The starting design is an 81-residue minibinder with three helices, and its target is a C-type lectin domain-containing protein from Blattodea.

Target sequence, which may cover just one domain: MVVLPAAGVNMKAINWTVLTTVCILTSACMTQNTNGGNDSDHEKYKYCDIVLQKTEITEKEWVLNLLAKGYKLYSGMGYYKVYNISLQWGQSWQRCEDDGTHLLIINSEAEANVAREIVAAYPSVHAFHIGFHDFFLEGQYVTVHGQSLKAAGYSKWGSGQPDNYGDRENCGAMRRSATLADINCSYTYWFICERER

Starting binder: MTKKERKEIRKVIEKIYKEAKRQLPELSEEELLGKVVMRIATRAMLKVRAKGGKPTAKAFKKEARKLLKATKEFFEELKKQ

The two are predicted to dock like this:
């Protein structure tokens, strides 16, 4: 979980630096809480409890804001919105960030099924920007959270993909089948934003 | 971004890792790399990309240092409790 209220819940007073720090720590805390504890890590669990309490308090307000922005809850997976605006990948990323969400990261076949259901409403749209790229090392794809695709849990490439042209930077896209493709980051496509539940 | 720029960016990430290791010695290497360092690096790069123009290692370093400073300040504040 990386989402904190940003653009849709009058967050003018929130310090962007603090928001970024909480997003980083929230992710670390979520992993620590699922692994069964090491007693020597008591201080790390103390910080996790504080962060989790804050995120729980704002969670209800955040959900209402996402719903007002047109996000839809899917089958216990999370909140999703297809933006019917063709933007470059970086602009798409920023739009999701302004909502307090992120570009879609498919992390399972079950989530791939949700993604296929979402785009079924748009039969004429062939591809969507989603949240992965190879900016740090050509041909090595990481999610917008910095995980490898394997670590994220889903790495099913479409036929003939990735095609990884030259020294061009490649950005993540999803075809209608929820299979992955790498595209030129300067191309414009519709995009999918996500917040995990 | 050129291959040379990518090499410079990776050197910046290595420096961030060394600093983060000093600040968060209790984290395992996997936690430090995957949950702190790479998240800082990814967000810094994405912020540079969102501004438009040509991404440079200099711009990346500036954003990454801001995020690392914020992370350090947050942990310093928690340690005072």
């Amino acid at each position: 979980m990386v989402v904190l209220p940003a653009a849709g819940v009058n967050m003018k007073a929130i310090n962007w630096t603090v928001l970024t720090t909480v997003c980083i720590l929230t992710s670390a805390c979520m992993t620590q809480n699922t692994n069964g504890g090491n007693d020597s890590d008591h201080e790390k669990y103390k910080y996790c409890d504080i962060v989790l309490q804050k995120t729980e308090i704002t969670e209800k307000e955040w959900v209402l804001n996402l719903l007002a922005k047109g996000y839809k809850l899917y089958s216990g997976m999370g909140y999703y919105k297809v933006y019917n605006i063709s933007l470059q990948w970086g602009q798409s990323w920023q739009r999701c960030e302004d909502d307090g969400t992120h570009l879609l990261i498919i992390n399972s076949e079950a989530e791939a099924n949700v993604a296929r259901e979402i785009v079924a409403a748009y039969p004429s749209v062939h591809a969507f920007h989603i949240g992965f790229h190879d900016f740090f090392l050509e041909g090595q794809y990481v999610t917008v959270h910095g995980q490898s695709l394997k670590a994220a849990g889903y790495s099913k490439w479409g036929s003939g993909q990735p095609d990884n042209y030259g020294d061009r930077e490649n950005c993540g896209a999803m075809r209608r089948s929820a299979t992955l493709a790498d595209i030129n980051c300067s191309y414009t496509y519709w995009f999918i934003c996500e917040r995990e539940r | 971004m050129t291959k040379k720029e990518r090499k410079e960016i990776r050197k910046v990430i290595e420096k961030i890792y060394k600093e983060a290791k000093r600040q968060l010695p209790e984290l395992s290497e996997e936690e430090l790399l995957g949950k702190v360092v790479m998240r800082i690096a990814t967000r810094a790069m994405l912020k540079v990309r969102a501004k438009g123009g040509k991404p440079t290692a200099k711009a990346f370093k500036k954003e990454a240092r801001k995020l690392l400073k914020a992370t350090k300040e947050f942990f310093e504040e928690l340690k005072k409790q």

Helix 2 of the binder lies across target W89, W93, F135 and V144. Side chains from all three helices gather around F136 on a target loop, while helix 3 also reaches target T17, T21 and Y47. Structures are modelled, and whether a change helps or hurts binding is a computed prediction that no experiment has checked. Each step makes one or more substitutions in the parent, meaning the best binder so far.

## Step 1: R49->I

Binder R49, on helix 2, rests against target F135 and forms a salt bridge with target E169. Isoleucine here is predicted to diminish binding greatly, and the parent stays. The variant cannot be placed reliably on the target. A short, branched hydrocarbon cannot pair with glutamate, so the missing charge is a plausible cause.

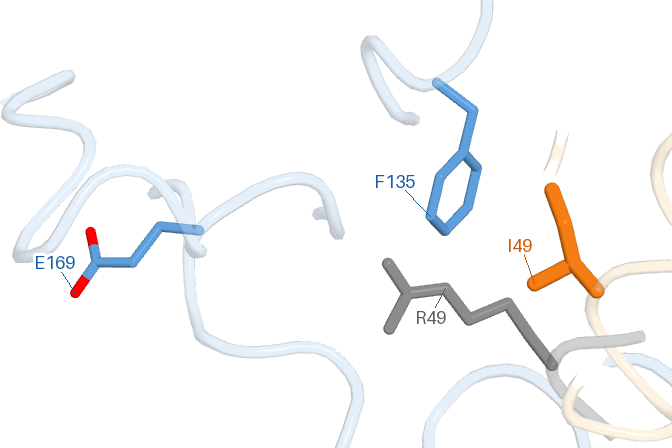
R49->I, with the old side chain in gray, the new one in orange, and target F135 and E169 in blue. Throughout, dashed lines are the polar contacts of just the one model drawn; only those that persist from model to model count as bonds in the text.

## Step 2: K35->E

Binder K35, earlier on helix 2, touches target T31 and hydrogen bonds to it. Reversing its charge gives a far poorer predicted binder, which is dropped. No trustworthy pose emerges, but glutamate is shorter than lysine and cannot donate the same hydrogen bond, which may matter here.

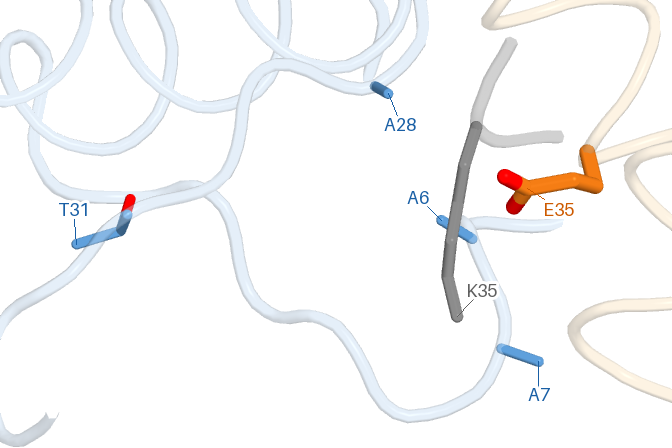
K35->E, with target A6, A7, A28 and T31.

## Step 3: R49->M

Methionine replaces the binder arginine that meets target F135 and E169. This is predicted to diminish binding sharply, so R49 stays. The new contacts are uncertain. Methionine preserves a long, flexible chain yet fails as isoleucine does, suggesting that hydrophobic contact alone cannot stand in for arginine's charged tip.

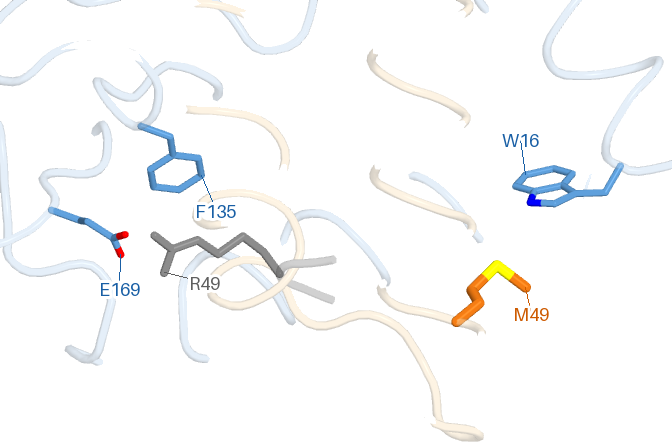
R49->M laid onto the parent's pose, with target W16, F135 and E169.

## Step 4: L46->W

Binder L46, on helix 2, sits among target W89, W93, F135 and V144. The tryptophan variant is a poorer predicted binder and is set aside. Its placement is unresolved. Although the surroundings are aromatic, there may be too little room for an indole ring between the helix and the target.

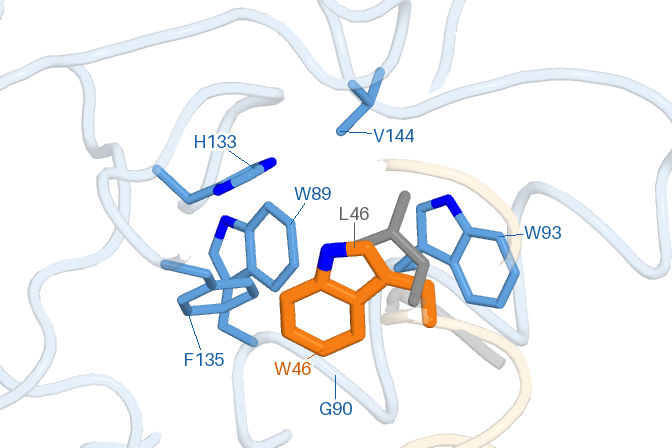
L46->W laid onto the parent's pose, with target W89, W93, F135 and V144.

## Step 5: E29->D

Binder E29 lies in the loop before helix 2 and has no lasting contact with the target. Shortening it to aspartate is predicted to boost binding, and this becomes the parent.

D29 makes no stable contact either, but the binder shifts. Binder E26 and K35 stop nestling against target K44 and T31, respectively, and binder R43 loses its hydrogen bond to target T20. These losses do not explain the gain, though a change in loop conformation could contribute.

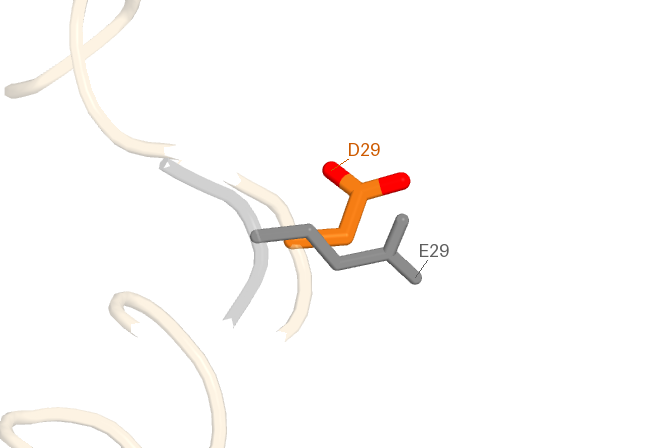
E29->D, with the old binder laid onto the new pose and no target residue near enough to draw.

## Step 6: R39->N

In this parent, binder R39 on helix 2 leans against target H145. Asparagine makes a poorer predicted binder, so arginine is retained.

In a shifted pose, N39 hydrogen bonds to target T21 and touches target I24. Meanwhile binder F60 leaves target F136, and binder F74 leaves target V51. The new hydrogen bond probably does not repay the hydrophobic contact lost elsewhere.

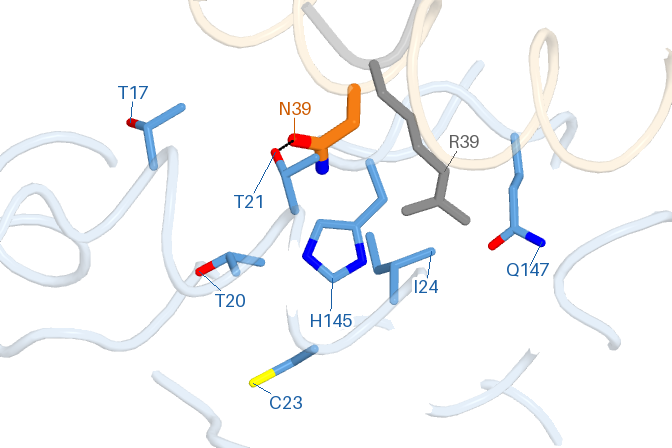
R39->N, with target T21, I24 and H145 among the residues drawn.

## Step 7: L46->G

Glycine removes the binder leucine's side chain from among target W89, W93, F135 and V144. The result is a far better predicted binder and becomes the parent.

G46 only grazes target G90 and W93, but the binder resettles. Binder T42 gains a hydrogen bond to target H133. Binder R43 recovers its bond to target T20 and comes against target W93, which binder A50 no longer touches. Glycine usually costs helix stability, but here the missing bulk may let helix 2 sit where its other side chains engage better. That reading also fits the poorer result with tryptophan.

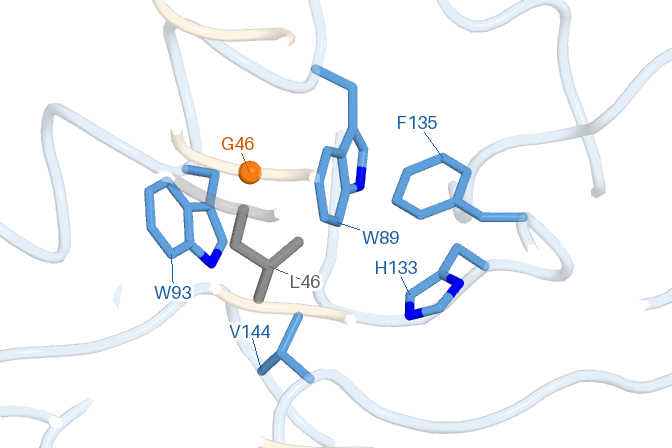
L46->G, with target W89, W93, H133, F135 and V144.

## Step 8: R6->L and G34->A

Binder R6, on helix 1, forms salt bridges with target E138 and E169 and hydrogen bonds to the backbone of target R168. Binder G34, on helix 2, skims target H145, G146 and Q147. Together the substitutions are predicted to diminish binding greatly, and neither is kept.

There is no dependable pose to inspect. Leucine cannot make arginine's polar contacts, and alanine's methyl might crowd the target loop, but their effects cannot be separated.

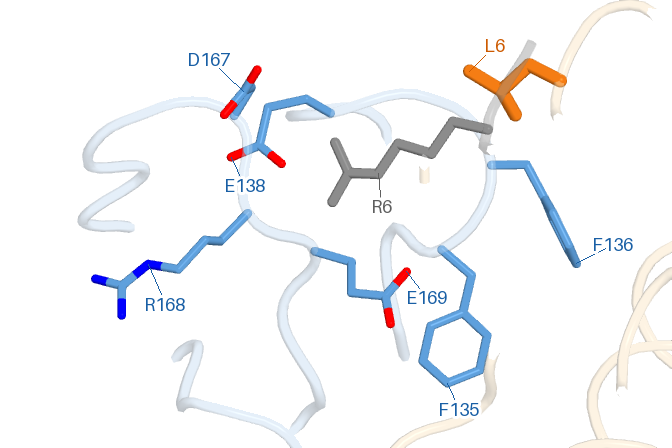
R6->L laid onto the parent's pose, with target E138, R168 and E169 among the residues drawn.

## Step 9: M1->K and L78->W

Binder M1, at the N terminus, touches target E169, while binder L78 on helix 3 rests on target Y47 and I50. The double variant is a much poorer predicted binder and is discarded. How it would sit is unclear, so contacts offer no explanation. Either the added charge or the bulkier ring could be responsible.

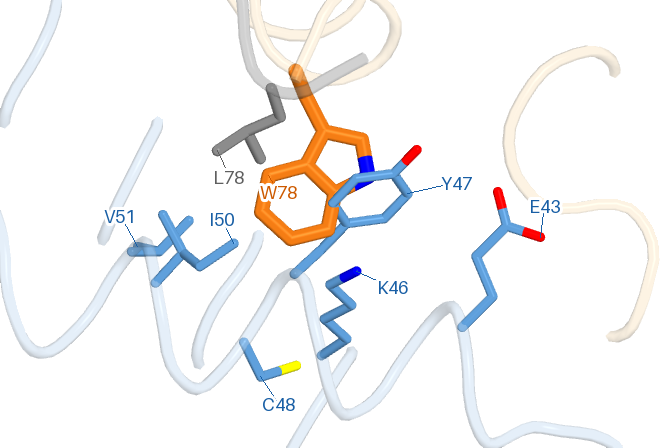
L78->W laid onto the parent's pose, near target Y47, I50 and V51.

## Step 10: T42->N

Binder T42, in the middle of helix 2, hydrogen bonds to target H133 and fits against H133 and V144. Asparagine is predicted to diminish binding severely, leaving the parent in place. No clear binding arrangement is found. Asparagine can also form hydrogen bonds, so the likely trouble is its longer reach and different geometry in a spot suited to a small hydroxyl.

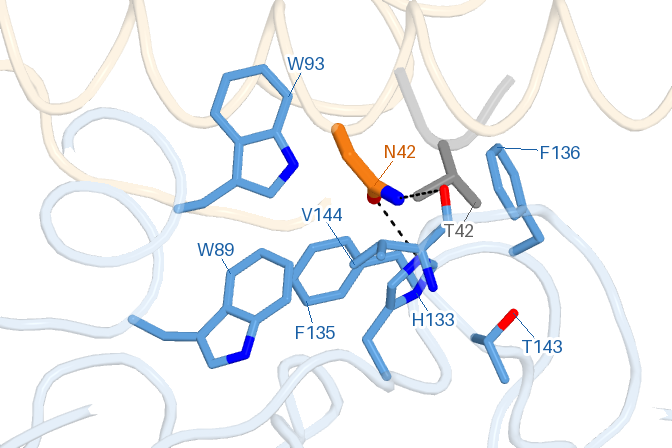
T42->N, with target H133, T143, V144 and nearby aromatic residues.

## Step 11: E26->Y and R43->S

Binder E26, in a loop, touches target K44. Binder R43, on helix 2, hydrogen bonds to target T20, lies against W93 and forms a salt bridge with E97. Replacing both gives a far poorer predicted binder, which is not carried forward.

The pose is too uncertain to read. Serine probably cannot span arginine's partners, but tyrosine also removes a negative charge near target K44 and adds bulk, so neither substitution can be singled out.

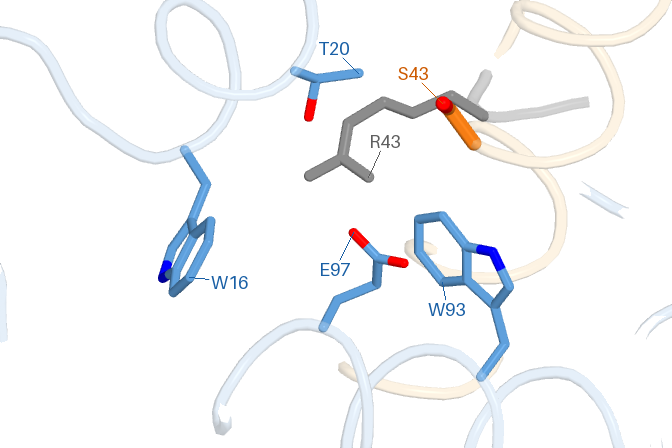
R43->S laid onto the parent's pose, with target W16, T20, W93 and E97.

## Step 12: L32->E and T42->S

Both positions are on binder helix 2, where L32 has no persistent target contact and T42 meets target H133 and V144. The pair is predicted to boost binding, and both substitutions enter the parent.

S42 keeps the hydrogen bond to target H133 and the contact with V144, and adds hydrogen bonds to the backbone of target T143 and V144. E32 finds no steady partner. Elsewhere, binder M1 picks up target F135, and binder R43 comes away from target W93. Dropping threonine's methyl may help the hydroxyl approach the target backbone, although E32 could also contribute, since neither change is tested alone.

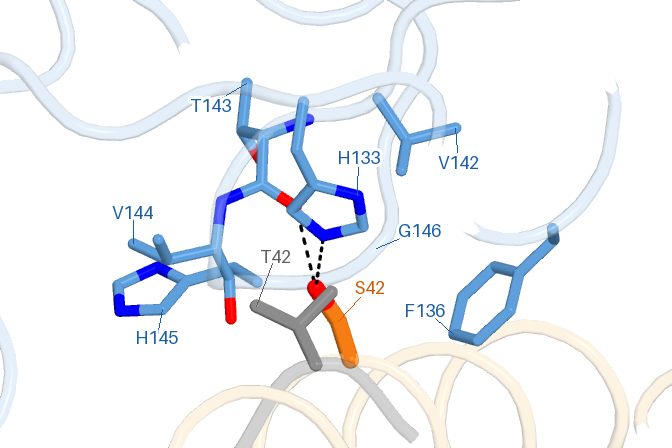
T42->S, with target H133, F136 and the stretch from V142 to G146.

## Step 13: R6->F

Binder R6 now forms salt bridges with target D134 and E138 and hydrogen bonds to the backbone of target D134 and F135. Phenylalanine is predicted to diminish binding, so R6 remains.

The ring lies against target F135 and E138, and binder L27 and E32 gain contacts around target Y47. However, hydrogen bonds are lost from binder R10, S42 and R43 to target F136, V144 and T20, respectively. This acidic loop appears to prefer a positive hydrogen bond donor, which is also consistent with the leucine variant in step 8.

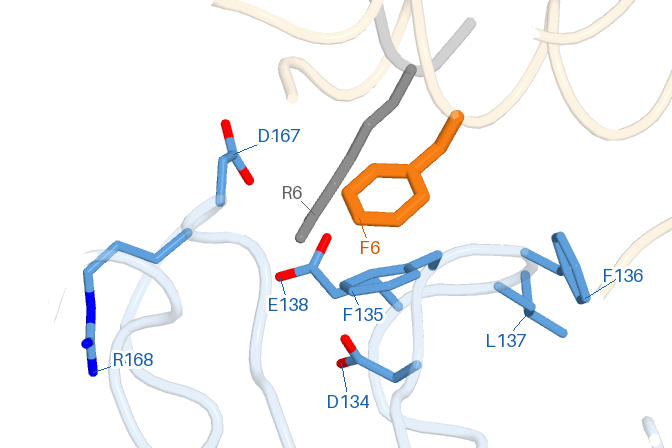
R6->F, with target D134, F135 and E138 among the loop residues drawn.

## Step 14: G46->L

Binder G46 only brushes target W89 and W93, and this step restores the original leucine. The variant is a poorer predicted binder, so glycine stays.

Leucine again contacts target W89, W93, F135 and V144. Yet binder M1 loses target F135, binder R6 loses its salt bridge to target D134, and binder R10 no longer rests on target F136. Bulk at position 46 seems to buy local contact at the expense of the fit elsewhere.

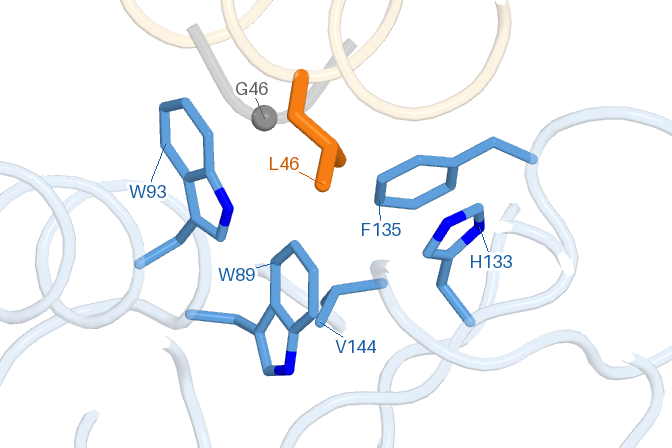
G46->L, with target W89, W93, H133, F135 and V144.

## Step 15: K3->Y

Binder K3, on helix 1, has only glancing contact with target E138 and D167. Tyrosine leaves predicted binding about the same, and the parent is kept.

Y3 has no consistent target partner. Binder S42 trades its backbone partner V144 for target G146, while binder L27 and R49 pick up target Y47 and C185, respectively. Position 3 probably lies too far toward the edge to matter much.

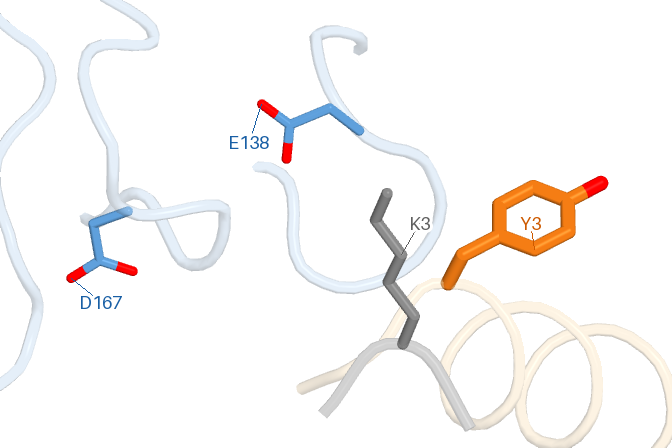
K3->Y, with target E138 and D167.

## Step 16: K3->N and R43->N

Binder K3 skirts target E138 and D167. Binder R43 hydrogen bonds to target T20, T21 and the backbone of T17, and forms a salt bridge with target E97. With asparagine at both positions, predicted binding is essentially unchanged, and the parent stays.

N3 lightly touches target E138, and N43 just reaches target T20, W93, E97 and V144. Unless the substitutions offset each other, R43 matters less than its contacts suggest. That is further reason not to blame step 11 on losing arginine alone.

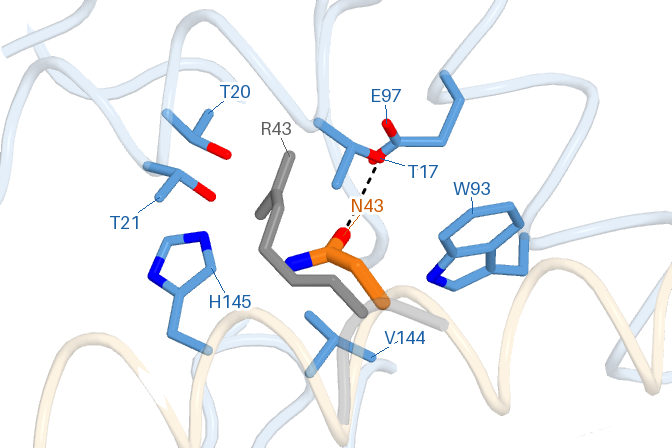
R43->N, with target T17, T20, T21, W93 and E97 among the residues drawn.

## Step 17: F74->D

Binder F74, on helix 3, lies against target V22 and V51. Aspartate gives a roughly equal predicted binder and is not adopted.

D74 holds no stable contact. The pose shifts, binder S42 exchanges a backbone hydrogen bond to target V144 for one to G146, and binder R43 loses its bond to target T20. The phenylalanine's hydrophobic contact apparently adds little, or the shift compensates for it.

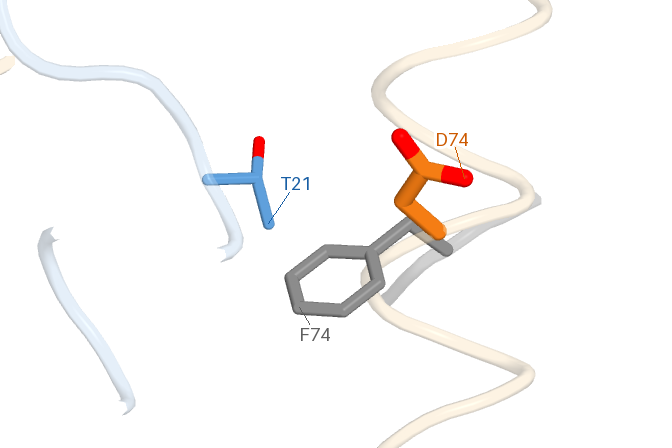
F74->D, with the old binder laid onto the new pose and target T21 drawn.

## What the predictions favor

The best design comes from step 12 and carries E29->D, L32->E, T42->S and L46->G. It is a far better predicted binder than the start, and its interface is modelled with confidence.

Final binder: MTKKERKEIRKVIEKIYKEAKRQLPELSDEEELGKVVMRIASRAMGKVRAKGGKPTAKAFKKEARKLLKATKEFFEELKKQ

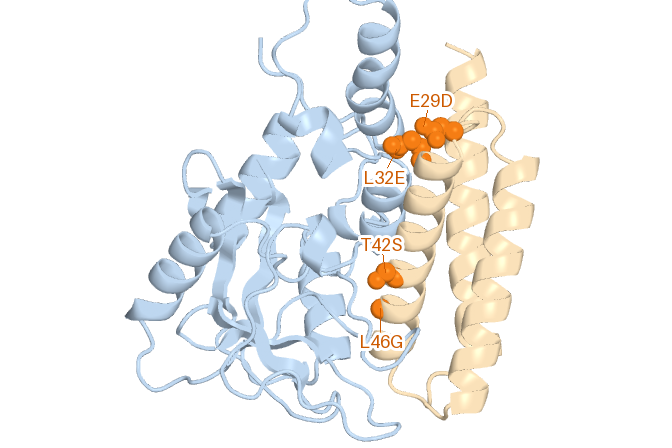
The whole final complex, with the target in pale blue, the binder in pale orange and side chains that differ from the start as orange spheres.

The predictions favor a binder that wraps the target loop from H133 to G146. Binder I9, I13, M38, A41, M45 and F60 form a hydrophobic cradle for target F136, although no step tests them directly. Around it, arginine is favored at binder position 6, facing target D134 and E138, at 49, facing target F135 and E169, and at 39, beside target H145.

Where helix 2 crosses the target, small residues fare best. Glycine is preferred at binder position 46, opposite target W89 and W93. Position 42 suits a small hydroxyl that can reach target H133 and the nearby backbone, with serine favored when paired with binder E32. Aspartate at binder position 29 also helps, for reasons the contacts do not reveal.

The changes to avoid are bulk at binder position 46, hydrophobic replacements for R6 or R49, asparagine at 39 or 42, and glutamate at 35. Positions 3 and 74 tolerate the substitutions tried, as does 43 when asparagine comes with N3, so even a well-connected side chain may contribute little to predicted binding.